Substitutions in a nanobody modelled against a HIRAN domain protein

The target is a HIRAN domain-containing protein from Pseudomonadota.

Target sequence: MNRRSFLSTLTALLGAGGASAATLSLGGQSNTEHRIELLRSPIAGFQYHDGETVWSQLRVADALQLIREADNVHDPRAVRVEWQGHILGYVPRLDNATISYLLDHQQNLQAYITALEESRNPWQRVTFTVHLAT

Starting nanobody, numbered sequentially along the chain: QVQLQESGGGLVQAGGSLRLSCAASGSIDSILFMGWYRQAPGKQREFVAISSEFFNNDAGSVKGRFTISRDNAKNTVYLQMNSLEPEDTAVYYCNVVDDGKRYWGQGTQVTVSA

In silico complex, binder last:
Amino acid sequence: MNRRSFLSTLTALLGAGGASAATLSLGGQSNTEHRIELLRSPIAGFQYHDGETVWSQLRVADALQLIREADNVHDPRAVRVEWQGHILGYVPRLDNATISYLLDHQQNLQAYITALEESRNPWQRVTFTVHLAT
Amino acid sequence: QVQLQESGGGLVQAGGSLRLSCAASGSIDSILFMGWYRQAPGKQREFVAISSEFFNNDAGSVKGRFTISRDNAKNTVYLQMNSLEPEDTAVYYCNVVDDGKRYWGQGTQVTVSA
Repeated sequence: MNRRSFLSTLTALLGAGGASAATLSLGGQSNTEHRIELLRSPIAGFQYHDGETVWSQLRVADALQLIREADNVHDPRAVRVEWQGHILGYVPRLDNATISYLLDHQQNLQAYITALEESRNPWQRVTFTVHLAT
Repeated sequence: QVQLQESGGGLVQAGGSLRLSCAASGSIDSILFMGWYRQAPGKQREFVAISSEFFNNDAGSVKGRFTISRDNAKNTVYLQMNSLEPEDTAVYYCNVVDDGKRYWGQGTQVTVSA
């Protein structure tokens, strides 16, 4: 599971900006959206929600909605993951600090399914990515 | 509206190779993903491979035999298919996600004979 390597990439981008004259990519200069991948992660708790009900409809690259659950009594950093109004699970607790912080500060986060696998291990069923769009 | 044009399908003997191409054109906003699905007769459309600027992924059934690549300057995605087996026979569909909207090509037939 490579979820932490992308947070290292974000840190490296910030570090590189401090250590050298960071040059924004100039390829495709007009109307180019800049994206930073913050996280690649499995969905936590997939087995407890609507995932099996909608399984045959899920596709790689489908958009996911990240819903902040600040009043979650078990995890004040909880971020719910939904597909077309169906609950699929949560951003894992080990990965949700940055995501919940950015959502609480109204940043534009985009999430997409990156892998789907038929598996008895619920941690292998759905993998997703989160991007910060600037 | 994004328009997709696939090419490169055809008939090939088992063990052979084909390269599929898909070019995206039209009103393109922000293509995040380009990839391939396939549909064999009587089966549901299944994922084959996807490419984005951050990663590539492929289905386990084609891992090691198919390679996805992308030319962003041409908005074109390629699927190099090696060691083809009769079970790879299907219509292959280009798939693009642009600004959260999913687009499909018309499909290109790949037939692998024993």

All structures and outcomes here are predictions from a structural model, and none has been measured.

Q: What does S30N+E53R, in CDR1 and CDR2, do to the starting nanobody?

A: Predicted binding is weaker. The binder's Ser30 hydrogen-bonds to target Arg35, whereas Asn30 only grazes target Glu33. Arg53 gains a hydrogen bond to the Arg35 backbone, but replacing glutamate puts a positive charge near that arginine, which may be costly. The starting design remains the current lead.

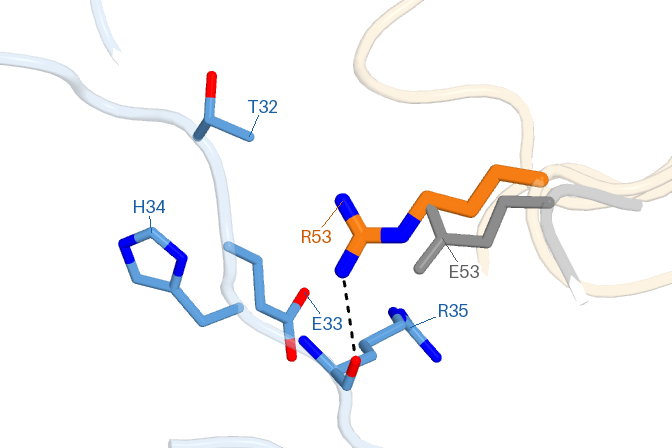
E53R near target Glu33 and Arg35, with the old side chain gray, the new one orange and target residues blue. The close-ups each come from a single predicted structure, whose polar contacts are dashed; some don't hold up in repeat predictions, and the text doesn't count them.

Q: How does the mutant L32R+F54Y fare?

A: It is strongly disfavored by the calculation. In the lead, Leu32 rests against target Arg35, Tyr112 and His131, and Phe54 against Arg35, Glu37 and His131. The mutant has no reliable pose. Arg32 might repel Arg35, or the added hydroxyl of Tyr54 might not fit.

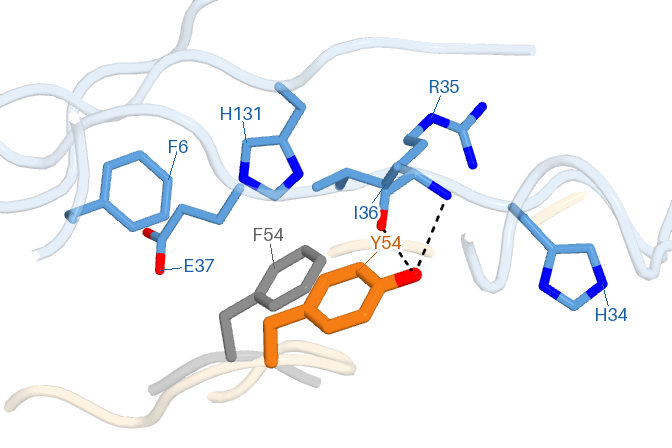
F54Y with target Arg35, Ile36, Glu37 and His131.

Q: What about F55L+R102N, in CDR2 and CDR3?

A: The predicted effect is strongly negative, and the model cannot place the nanobody with confidence. The lead's Phe55 lies against target Arg40 and Thr114. Its Arg102 touches Arg59 and Ala61, hydrogen-bonds to the Val60 backbone and forms a salt bridge with Asp62. Short, neutral asparagine cannot supply that bridge, a plausible cause, though Leu55 may contribute.

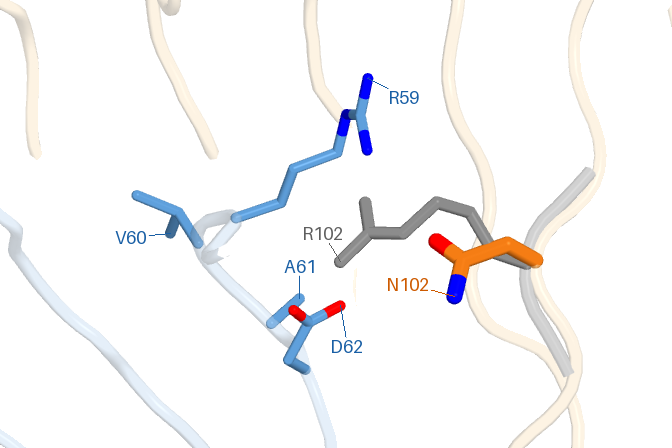
R102N overlaid on the earlier design's pose, beside target Arg59 through Asp62.

Q: What happens with I50L+F55W, both in CDR2?

A: Predicted binding is essentially unchanged. Leu50 keeps the contact with target Val60 and adds Ala61. Trp55 stays against Arg40 and Thr114 while hydrogen-bonding to Glu37, and the binder's Ser30 gains a backbone hydrogen bond to Arg35. The extra contacts bring no clear benefit, and the lead stays as it is.

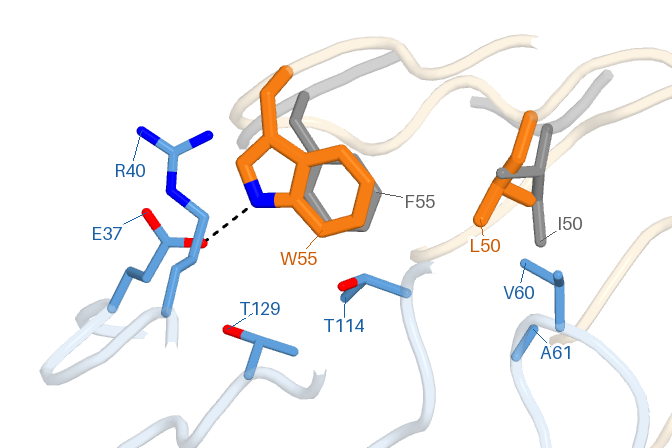
I50L+F55W with target Glu37, Arg40, Val60, Ala61 and Thr114.

Q: And I50V+F55H at the same positions?

A: This pair is predicted to improve binding. Val50 still touches target Val60. His55 gives up Thr114 but lies against Glu37 and Arg40 and hydrogen-bonds to both. Histidine can donate and accept hydrogen bonds, which may suit these opposite charges, although Val50 could share the credit.

The gain comes despite a shifted pose, in which the binder's Tyr37 and Trp104 leave target Arg59 and Arg102 sits near its like charge. Both substitutions are carried forward in the new lead.

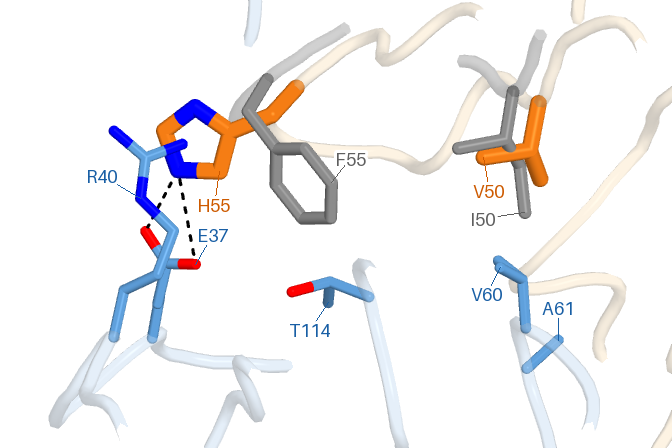
I50V+F55H with target Glu37, Arg40, Val60 and Thr114.

Q: What does S30Q+N57Y, in CDR1 and CDR2, do to this lead?

A: The modelled interaction gets stronger. Gln30 keeps a hydrogen bond to target Arg35, though the one from Ser30's backbone goes. Tyr57 trades asparagine's hydrogen bond to the Thr114 backbone for packing against that residue, a job suited to a broad ring.

The pose moves again. The binder's Tyr37 hydrogen-bonds to the target's Val60 backbone, and the close approach of charges between Arg102 and Arg59 eases, while Leu32 loses His131 and Val50 loses Val60. The benefit cannot be assigned to one substitution, and both join the current lead.

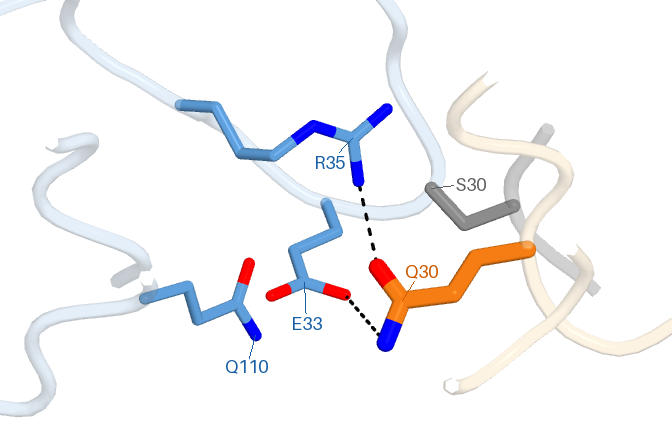
S30Q with target Glu33, Arg35 and Gln110.

Q: How does Q30E+R102H compare?

A: The calculation disfavors it. Glu30 turns glutamine's hydrogen bond with target Arg35 into a salt bridge, but also approaches the negative Glu33. His102 touches Arg59 and Ala61 and hydrogen-bonds to Asp62, losing arginine's salt bridge and its bond to the Val60 backbone. Repulsion at one site and weaker anchoring at the other could each outweigh the new bridge.

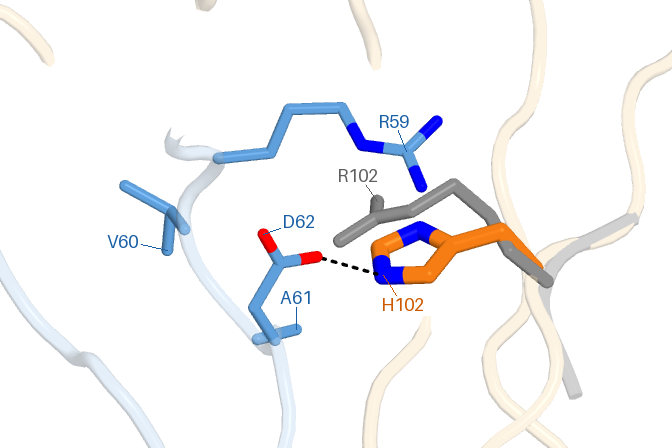
R102H beside target Arg59 through Asp62, with the old binder overlaid on the new pose.

Q: What is the effect of L32D+V97S, in CDR1 and CDR3?

A: Predicted binding is far weaker, with no dependable pose. The lead's Leu32 nestles against target Arg35 and Tyr112, while Val97 only brushes Ala61. Both substitutions make a greasy side chain polar. Asp32 seems the likelier problem, since it puts a charge where leucine provided packing.

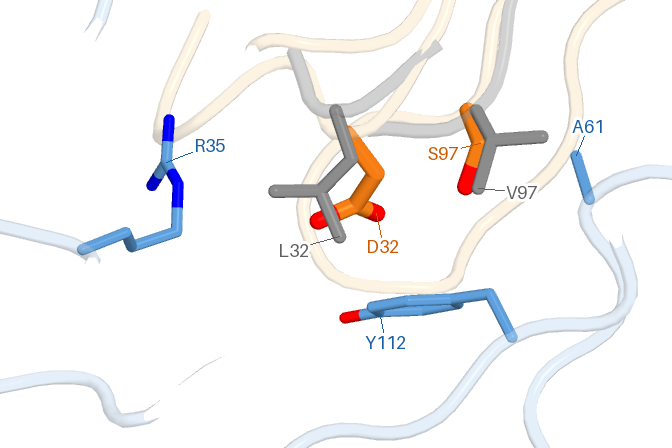
L32D+V97S overlaid on the earlier design's pose, with target Arg35, Ala61 and Tyr112.

Q: What about the CDR1 neighbors, L32F+F33V?

A: These are predicted to impair binding severely, and no convincing complex emerges. In the lead, both residues touch target Tyr112, and Phe33 also covers Ala61. Valine may be too small to span those two, while Phe32 adds bulk next door.

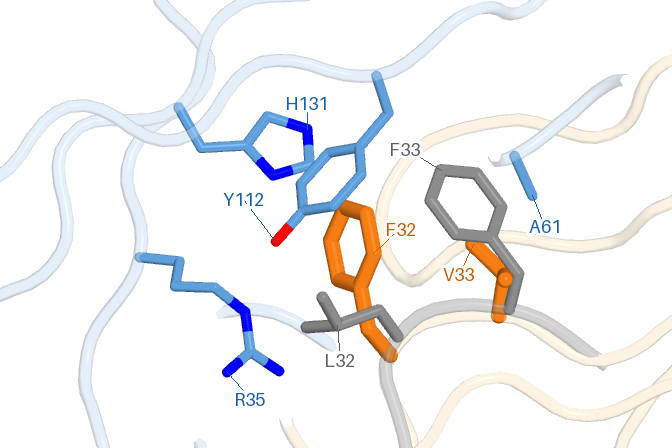
L32F+F33V overlaid on the earlier design's pose, with target Arg35, Ala61, Tyr112 and His131.

Q: How does F33V+F54M fare?

A: The modelled interaction gets much weaker, again without a trustworthy pose. Besides the ring at 33, this mutant removes Phe54, which in the current lead touches target Arg35, Ile36, Glu37 and His131. Methionine is hydrophobic but flexible, and may replace that flat surface poorly. Both mutants carrying F33V fare badly, though neither isolates it.

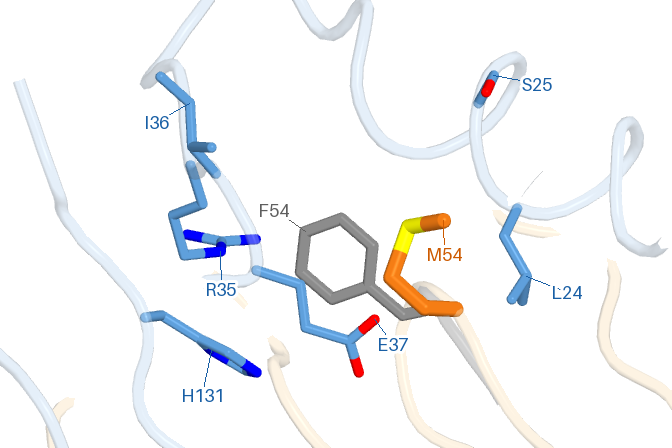
F54M overlaid on the earlier design's pose, with target Arg35, Ile36, Glu37 and His131.

Q: What does I31S+R102P do?

A: Its predicted effect is strongly negative, leaving the placement uncertain. The lead's Ile31 has only a glancing contact with target Arg35, so the loss of Arg102 is the more obvious suspect. Proline cannot reproduce its bonds to target Val60 and Asp62, and may also bend CDR3.

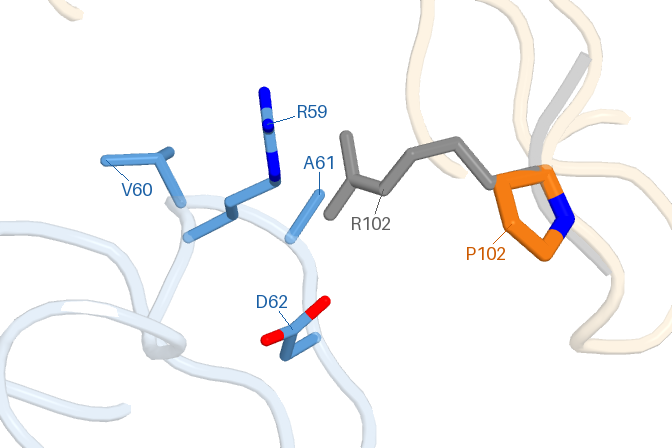
R102P overlaid on the earlier design's pose, beside target Arg59 through Asp62.

Q: What happens with L32F+E53T?

A: Predicted binding is weaker. Phe32 keeps leucine's contacts with target Arg35 and Tyr112 and adds His131. The lead's Glu53 leans on Arg35 and forms a salt bridge with it, whereas Thr53 makes no lasting contact. The binder's His55 also loses its hydrogen bond to Arg40. These lost polar contacts may explain the decline. Because Phe32 still allows a pose here, Val33 looks more responsible for the result with L32F+F33V.

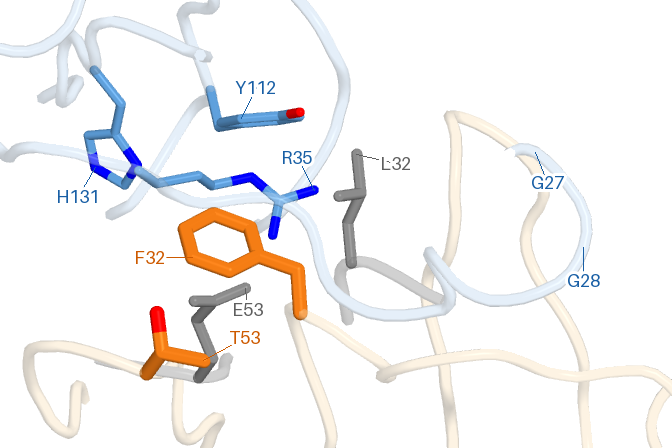
L32F+E53T with target Arg35, Tyr112 and His131.

Q: And F54E+H55F, side by side in CDR2?

A: The calculation heavily disfavors this mutant and settles on no reliable pose. Phe55 cannot make histidine's hydrogen bonds to target Glu37 and Arg40, but the starting design managed with it. That points toward Glu54, which removes a well-packed ring and would bring negative charge near Glu37.

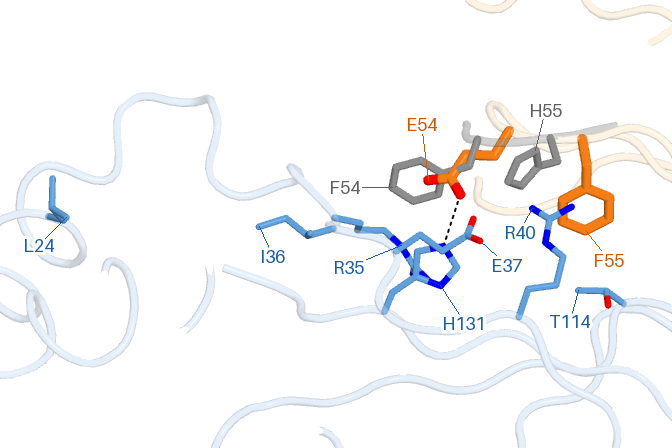
F54E+H55F with target Arg35, Glu37, Arg40 and His131.

Q: How does Q30N+L32W, in CDR1, compare?

A: The modelled interaction gets weaker. The shorter Asn30 only skims target Arg35, losing glutamine's hydrogen bond. Trp32 touches Arg35 and Tyr112, just as leucine does. The pose shifts, and the binder's Phe54 loses Ile36 while His55 loses its packing on Glu37 and its bond to Arg40. Tryptophan's bulk may be nudging CDR2 out of place.

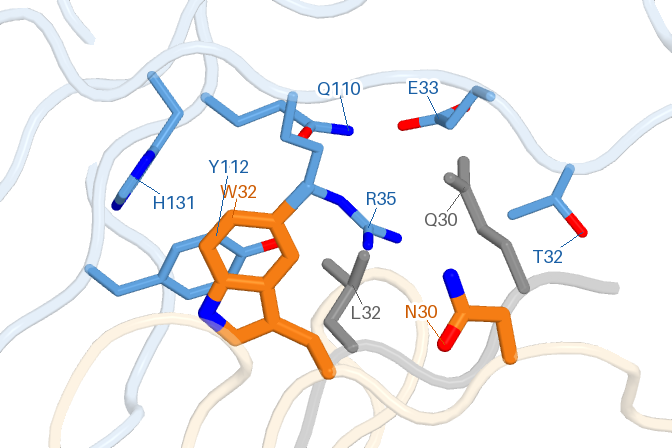
Q30N+L32W with target Glu33, Arg35 and Tyr112.

Q: What is the effect of F54T+H55I?

A: It is predicted to impair binding greatly. In a shifted pose, Thr54 touches target Leu24 and hydrogen-bonds to Glu37, but lacks phenylalanine's packing across Arg35, Ile36, Glu37 and His131. Ile55 rests against Arg40 without either of histidine's hydrogen bonds. Small branched side chains appear to be poor replacements for this pair of rings.

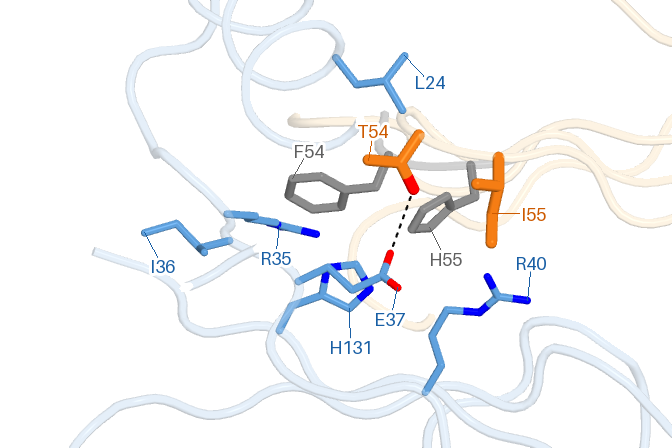
F54T+H55I with target Leu24, Arg35, Glu37, Arg40 and His131.

The best design overall carries S30Q+I50V+F55H+N57Y. Its predicted binding is stronger than that of the starting nanobody, and its modelled interface is moderately confident.

Final sequence: QVQLQESGGGLVQAGGSLRLSCAASGSIDQILFMGWYRQAPGKQREFVAVSSEFHNYDAGSVKGRFTISRDNAKNTVYLQMNSLEPEDTAVYYCNVVDDGKRYWGQGTQVTVSA

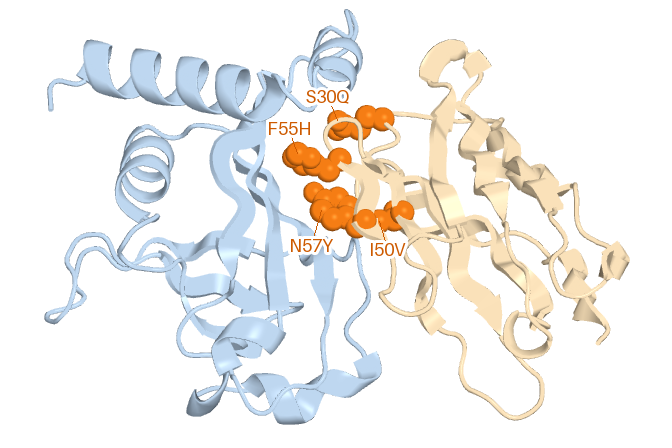
The final complex, with the target pale blue, the binder pale orange and side chains that differ from the start as orange spheres.

The predictions favor a binder that surrounds target Arg35 with a neutral hydrogen-bonding residue at 30, a medium hydrophobic one at 32 and an acid at 53: here Gln30, Leu32 and Glu53. They favor aromatic packing from Phe33 on target Ala61 and Tyr112, Phe54 on the Arg35 to Glu37 strand and His131, and Tyr57 on Thr114. At 55, the best design has a polar ring that bonds to both Glu37 and Arg40.

The target's loop from Arg59 to Asp62 appears to want a long, positive side chain at 102 that reaches both the Val60 backbone and Asp62. The binder's framework supports it, with Tyr37 and Phe47 at Val60 and Trp104 at Arg59.

Since every substitution was tried in a pair, the cautions are inferences. The predictions argue against charge or extra bulk at 32, asparagine or glutamate at 30, losing the acid at 53, and replacing Phe33, Phe54 or Arg102.